Engineer: The target is acetolactate synthase from Edaphobacter, possibly just one domain: MVWTYRITAVARPRLVMRLAQVYDQHLLEIDRMSIVRERDVTAVRIEVQCDEYLAHRIHAKLYRLTDIAHVELSNAQEGIVSEGDIPSPNAPSQFDPMTPQP

The starting binder is a nanobody, numbered sequentially: EVQLVESGGGLVQPGGSLRLSCAASGGITSSSSLGWFRQAPGKEREFVAAIKLATGNAAYADSVKGRFTISADNSKNTAYLQMNSLKPEDTAVYYCAKIGFDFNYDWGQGTLVTVSS

The predicted pose of the binder on its target:
Amino acid sequence: MVWTYRITAVARPRLVMRLAQVYDQHLLEIDRMSIVRERDVTAVRIEVQCDEYLAHRIHAKLYRLTDIAHVELSNAQEGIVSEGDIPSPNAPSQFDPMTPQP
Amino acid sequence: EVQLVESGGGLVQPGGSLRLSCAASGGITSSSSLGWFRQAPGKEREFVAAIKLATGNAAYADSVKGRFTISADNSKNTAYLQMNSLKPEDTAVYYCAKIGFDFNYDWGQGTLVTVSS
């Protein structure tokens, strides 16, 4: 099962290496990693394949790191939709990373 | 949609203390993170502190570590920034944020903190 970690961290030397080491210590290969640094904050996105139990263990470990300001774990399975039947009314209001403000 | 309202800013002498509050409404869950950024005149906005609501674990910028403490009251969806040992270089507009992905944060309007003799 594919898991995506979205990490917001304080920019620190060796941050990327320390993040990668977490996955390496669990014998996981990182399938995808992207890094964007803005000012003193770094956004890191990581994709791995593992079972749900291990995914949550890693998430909990990342959550405890002092340089991590925010971590979200999601299942990549969510994006599969049937063609032709997705009305795109208003997006579901639950999670909206860029809500146009009034 | 989340709304964030800061309060507690003001004028204080060096060495003094202030406590900022950020009341959040809508769009906040136990998996959310709230934080504080600040922007001094002529400078870029910089990270100050963040708290992960699920565990209460906090992250701090080096410049404030040991002097500022972030905390949260999940029953009120409110984050607090206790600022001690204030210095003139802490003078800034302080913004509360719901910390999101890829720098897509929700921001409050800001509260001014002035540290001056």

Where does it sit?

Analyst: Across strands bearing Arg6, Thr8, Ala69 and His70, and beside helical Tyr63. All structures and outcomes here are computed predictions, not measurements.

Engineer: Rate the binder mutation serine 31 to leucine, in CDR1, as positive, negative or null for affinity.

Analyst: Null, by prediction. Serine grazes the target's Tyr63 and His70; leucine meets Asp85 as the binder shifts. We keep serine.

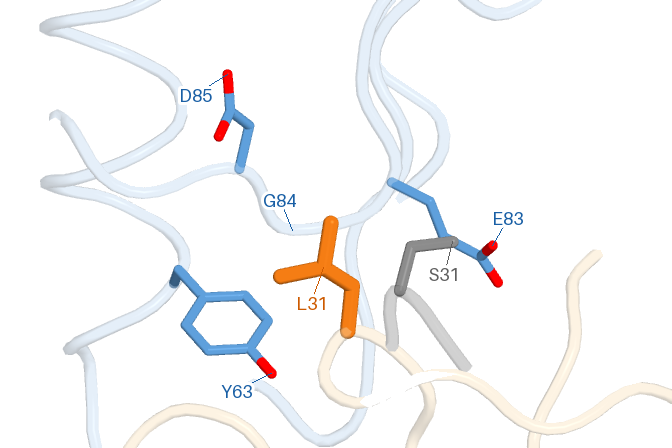
Serine 31 to leucine near Tyr63 and Asp85, with old side chain gray, new orange and target residues blue. Only one of the repeated predictions is pictured each time, with dashes for its possible hydrogen bonds; a bond that most other predictions lack is treated as absent in the text.

Engineer: Would glycine 100 and phenylalanine 101, in CDR3, both to glutamate make a stronger or weaker candidate?

Analyst: Neither; it is predicted equivalent and not kept. Position 100 retains its backbone hydrogen bond to the target's Thr8. Glu101 hydrogen-bonds to His70, which the ring rested against, but nears negative Glu72, perhaps offsetting that.

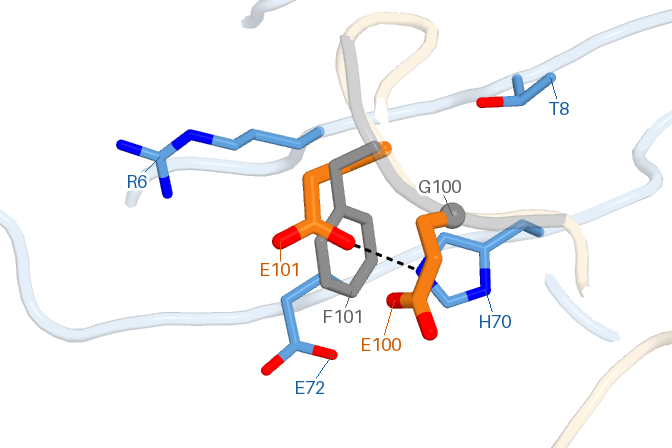
Glycine 100 and phenylalanine 101 to glutamate, with Arg6, Thr8, His70 and Glu72.

Engineer: Can threonine 55 to asparagine, in CDR2, with glycine 100 to threonine be regarded as beneficial?

Analyst: Yes, in the model; this becomes the best design so far. Both positions keep their target partners, Tyr63 and Thr8, while the binder shifts and its Asp102 loses a salt bridge to Arg45. These contacts don't explain the gain.

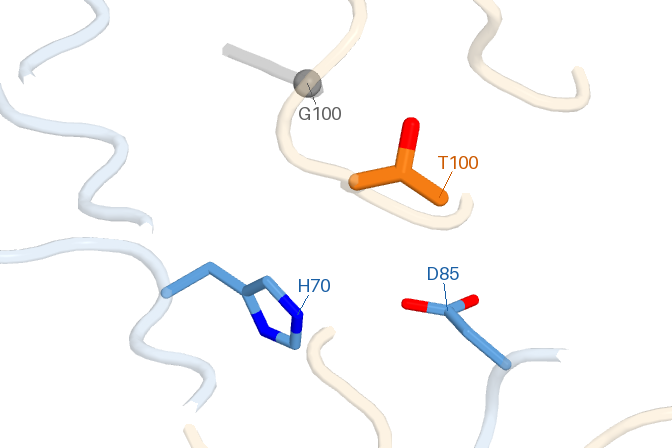
Glycine 100 to threonine, with His70 and Asp85.

Engineer: Rate alanine 59 to tyrosine, in CDR2, with phenylalanine 101 to glutamine.

Analyst: Strongly negative, most likely, with no reliable complex predicted. Alanine touched the target's Asp67; phenylalanine lay across Arg6, Ile7 and Ala43 to Arg45. Crowding or losing the ring could be responsible.

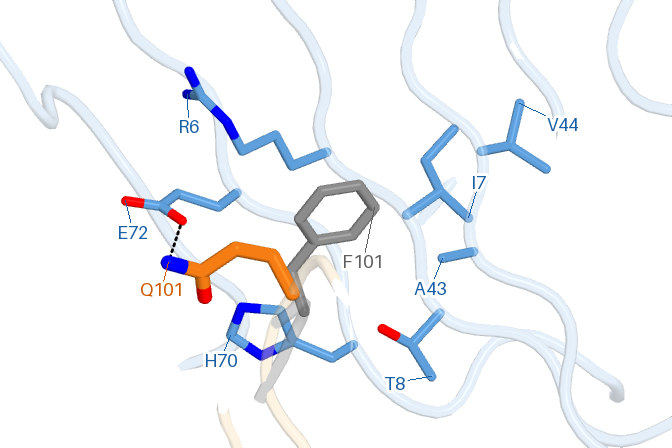
Phenylalanine 101 to glutamine, with Arg6, Ile7, Ala43 and Val44.

Engineer: Stronger or weaker with isoleucine 99 to alanine and phenylalanine 103 to asparagine, both in CDR3?

Analyst: Much weaker, it seems; again the model cannot place the binder confidently. Isoleucine touched the target's Thr8, and phenylalanine covered Val36, Glu38, Val41 and Ala43. Both mutations remove hydrophobic bulk, but their effects can't be separated.

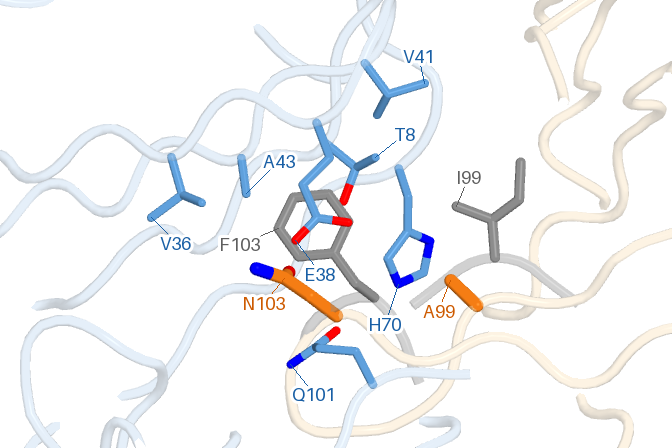
Isoleucine 99 to alanine and phenylalanine 103 to asparagine, with Thr8, Val36 and Val41.

Engineer: Is it beneficial to combine serine 31 to leucine, asparagine 57 to isoleucine in CDR2, and isoleucine 99 to leucine?

Analyst: Yes, by prediction, and all three carry forward. Ile57 rests against the target's Arg64 and Thr66, where asparagine only brushed Tyr63 and Arg64. Leu99 moves from Thr8 to Ala69 and His70. Position 31 gives up hydrogen bonds to the Glu83 and Gly84 backbone. Better nonpolar contact plausibly outweighs that.

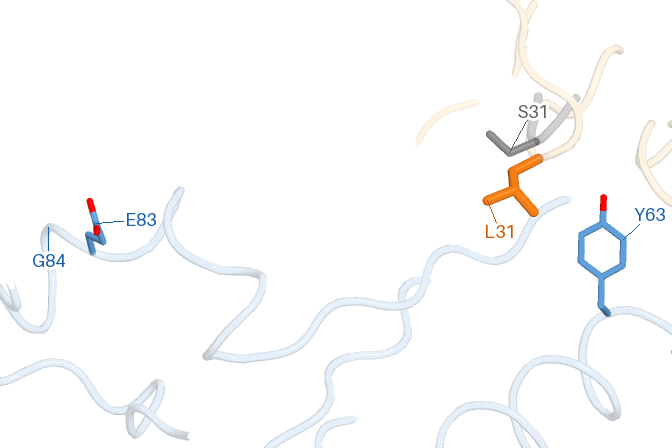
Serine 31 to leucine, with Tyr63, Glu83 and Gly84.

Engineer: Rate serine 33 to phenylalanine, in CDR1, with alanine 54 to threonine, in CDR2.

Analyst: Very negative, most likely, with no dependable placement predicted. Serine hydrogen-bonded to the target's His70 and Ala69 backbone, which phenylalanine's side chain cannot do. Alanine nestled against Tyr63. Either larger residue may not fit.

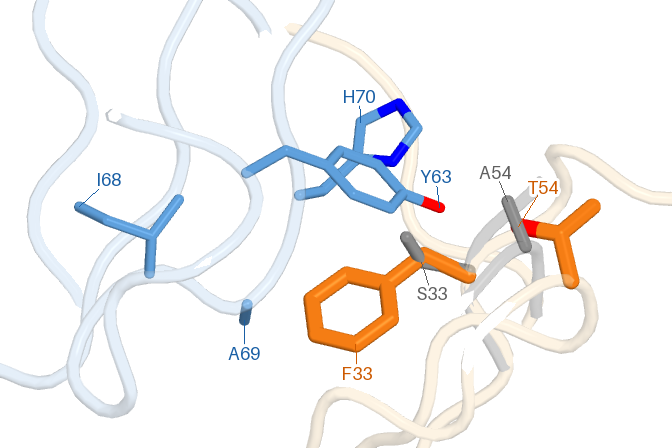
Serine 33 to phenylalanine and alanine 54 to threonine, with Tyr63, Ala69 and His70.

Engineer: Would threonine 100 back to glycine, with aspartate 102 to asparagine in CDR3, be stronger or weaker?

Analyst: Stronger, the model suggests, and both stay. Position 100 skims the target's Thr8, His70 and Glu72 either way. Position 102 trades an Arg45 salt bridge, present again in the best design so far, for faint contact with Val36 and Ala43. The contacts leave this gain unexplained.

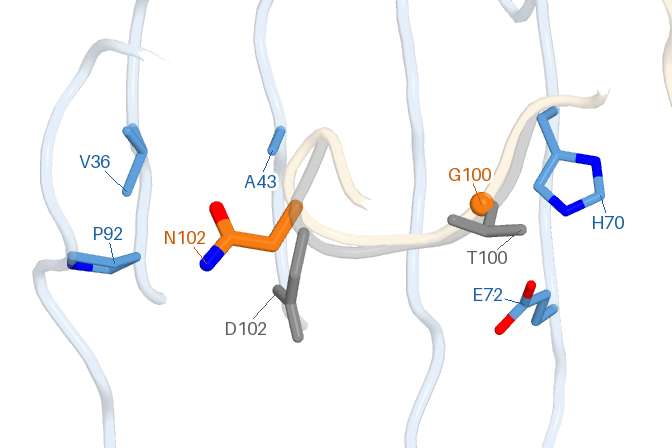
Threonine 100 to glycine and aspartate 102 to asparagine, with Val36, Ala43 and His70.

Engineer: Is leucine 99 to glutamine with phenylalanine 101 to tyrosine beneficial?

Analyst: No, it is predicted to be detrimental. Gln99 keeps the target's His70 but loses Ala69; Tyr101 keeps Arg6 but loses Arg45. Both add polarity where nonpolar contact may serve better.

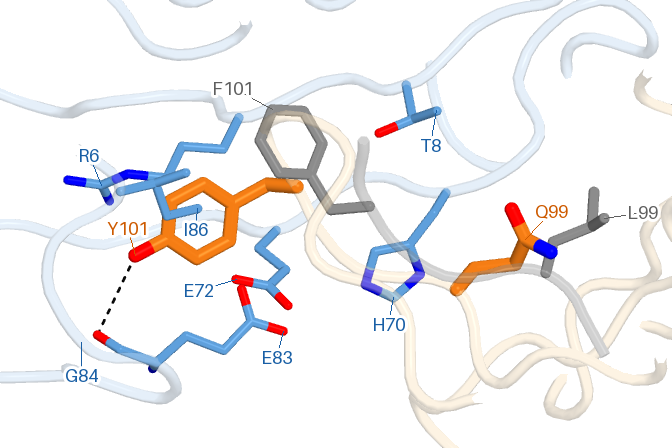
Leucine 99 to glutamine and phenylalanine 101 to tyrosine, with Arg6 and His70.

Engineer: Rate isoleucine 57 back to asparagine.

Analyst: Negative for predicted affinity. Asparagine hydrogen-bonds to the target's Arg64 backbone but loses isoleucine's close fit against Arg64 and Thr66, and the binder's Asn55 loses its bond to Tyr63. This lone mutation suggests isoleucine contributed to the earlier gain.

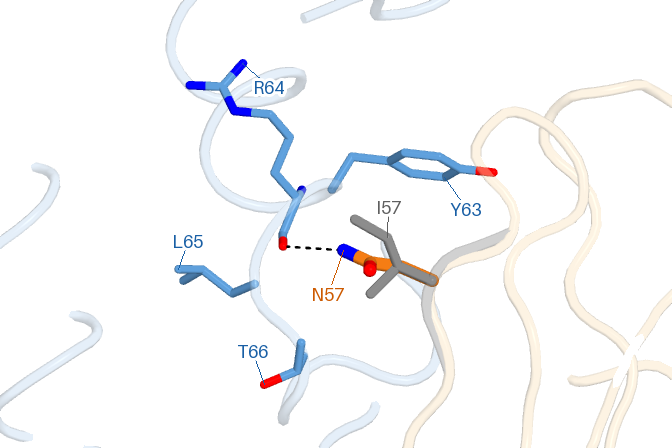
Isoleucine 57 to asparagine, with Tyr63, Arg64 and Thr66.

Engineer: Stronger or weaker with alanine 54 to valine and phenylalanine 101 to methionine?

Analyst: Far weaker, by prediction. Valine still touches the target's Tyr63, but the backbone hydrogen bond there disappears. Methionine keeps Arg6 and exchanges Arg45 for Glu72. Like threonine, valine may be too bulky at 54, though neither appears alone.

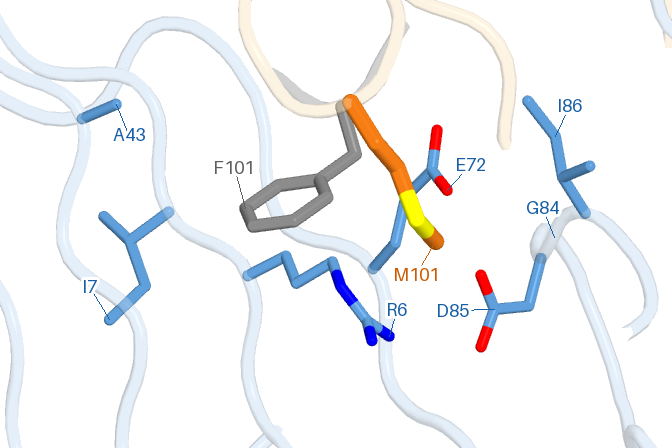
Phenylalanine 101 to methionine, with Arg6, Ala43 and Glu72.

Engineer: Does serine 32 to arginine in CDR1, with isoleucine 57 to leucine and alanine 58 to proline in CDR2, help?

Analyst: No, it is modelled as very detrimental. The binder shifts, and Leu57 keeps the target's Arg64 but loses Thr66. Positions 32 and 58 make only glancing contacts before and after. Proline might distort the backbone, but no culprit is isolated.

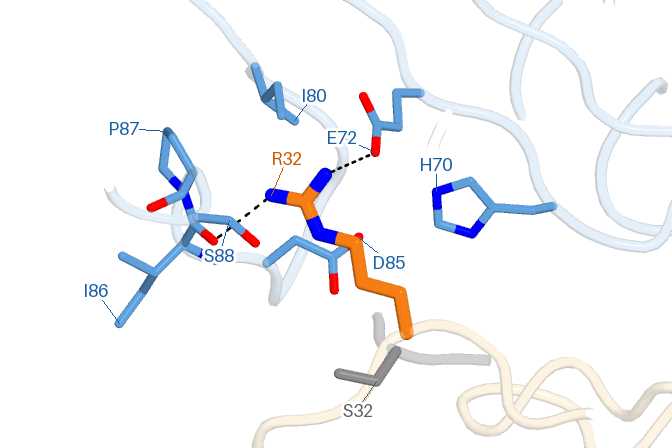
Serine 32 to arginine, with His70, Glu72 and Asp85.

Engineer: Rate leucine 53 to alanine, in CDR2, with leucine 99 to methionine.

Analyst: Strongly negative, the prediction says. Position 53 only grazes the target's Tyr63 either way. Methionine, like glutamine, keeps His70 but loses Ala69, hinting that leucine's branched shape matters.

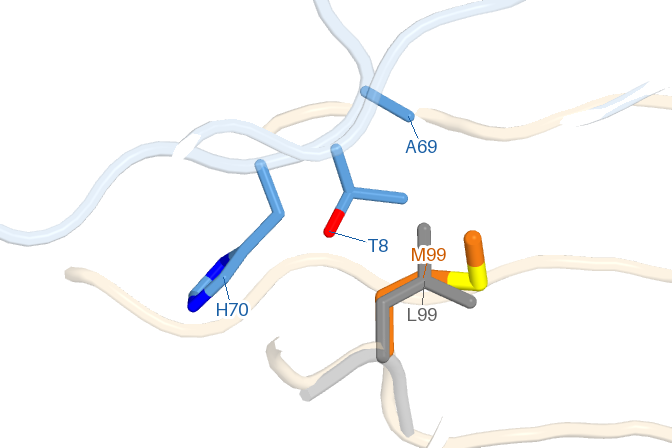
Leucine 99 to methionine, with Thr8, Ala69 and His70.

Engineer: Would glycine 56 to arginine, in CDR2, be stronger or weaker?

Analyst: Neither; it computes as equivalent, so glycine stays. Neither residue makes lasting contact with the target, which probably explains the tolerance.

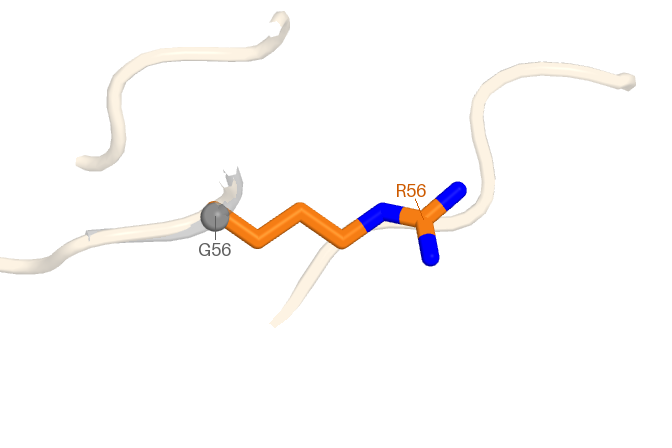
Glycine 56 to arginine, with no target residue close enough to draw.

Engineer: Can phenylalanine 103 to glycine be regarded as beneficial?

Analyst: Yes, by prediction, and it is kept. The ring's contacts with the target's Val36, Glu38, Val41 and Ala43 vanish, but the binder resettles: Leu31 meets His59 and Tyr63, and Leu99's backbone hydrogen-bonds to His70. Glycine's flexibility may permit this fit, so the earlier asparagine variant's drop needn't reflect losing the ring.

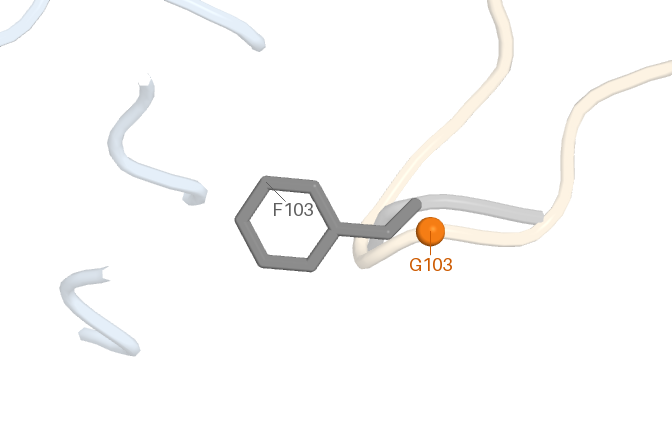
Phenylalanine 103 to glycine, with no target residue close enough to draw.

Engineer: Rate glycine 100 to aspartate.

Analyst: Sharply negative, most likely, for modelled affinity. The backbone bond to the target's Thr8 goes, aspartate approaches Glu72, and those new Leu31 and Leu99 contacts disappear. Repulsion is plausible, though the longer glutamate was tolerated in a different background.

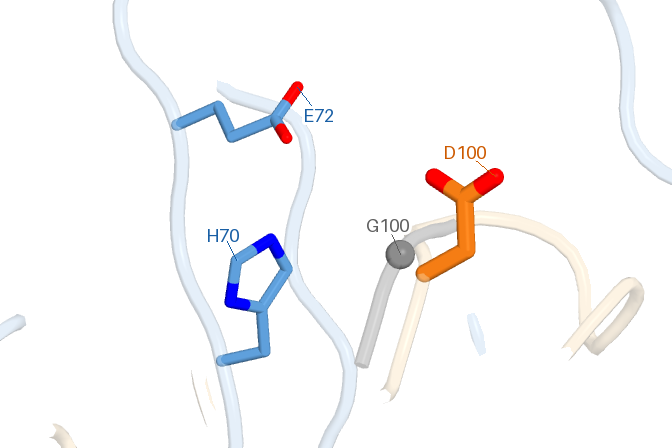
Glycine 100 to aspartate, with His70 and Glu72.

Engineer: Which design is best overall?

Analyst: The Gly103 design, predicted to be far better than the start, with a confidently modelled interface: EVQLVESGGGLVQPGGSLRLSCAASGGITSLSSLGWFRQAPGKEREFVAAIKLANGIAAYADSVKGRFTISADNSKNTAYLQMNSLKPEDTAVYYCAKLGFNGNYDWGQGTLVTVSS

It also carries Leu31, Asn55, Ile57, Leu99 and Asn102.

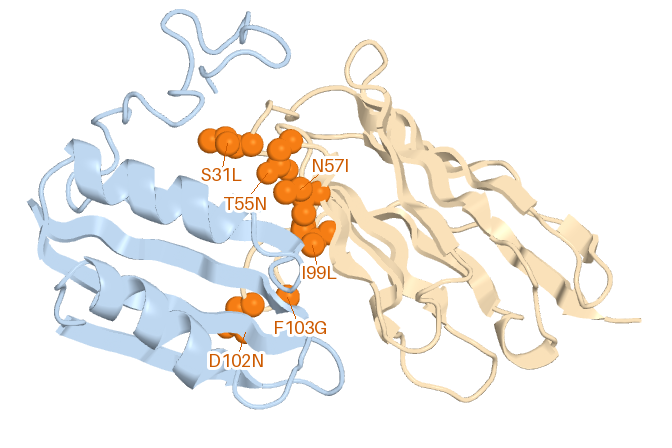
The final complex, target pale blue and binder pale orange, with side chains differing from the start as orange spheres.

Engineer: What does this target want from a binder?

Analyst: The predictions favor nonpolar contacts around hydrogen bonds to the target's backbone. Binder Ile57 suits target Arg64 and Thr66, Leu99 suits Ala69 and His70, and Phe101 spans Arg6 to Arg45. Small Ser33 bonds to Ala69 and His70, while Leu31, Lys52, Ala54 and Asn55 surround Tyr63. Framework Phe47 covers Val10 and Val41, and Asp62 pairs with Arg12, though neither is varied.

They also favor glycine at 103 and disfavor asparagine at 57 and aspartate at 100. Less certainly, because those mutations come in combinations, they argue against bulk at 33 and 54, and against replacing Leu99 or Phe101.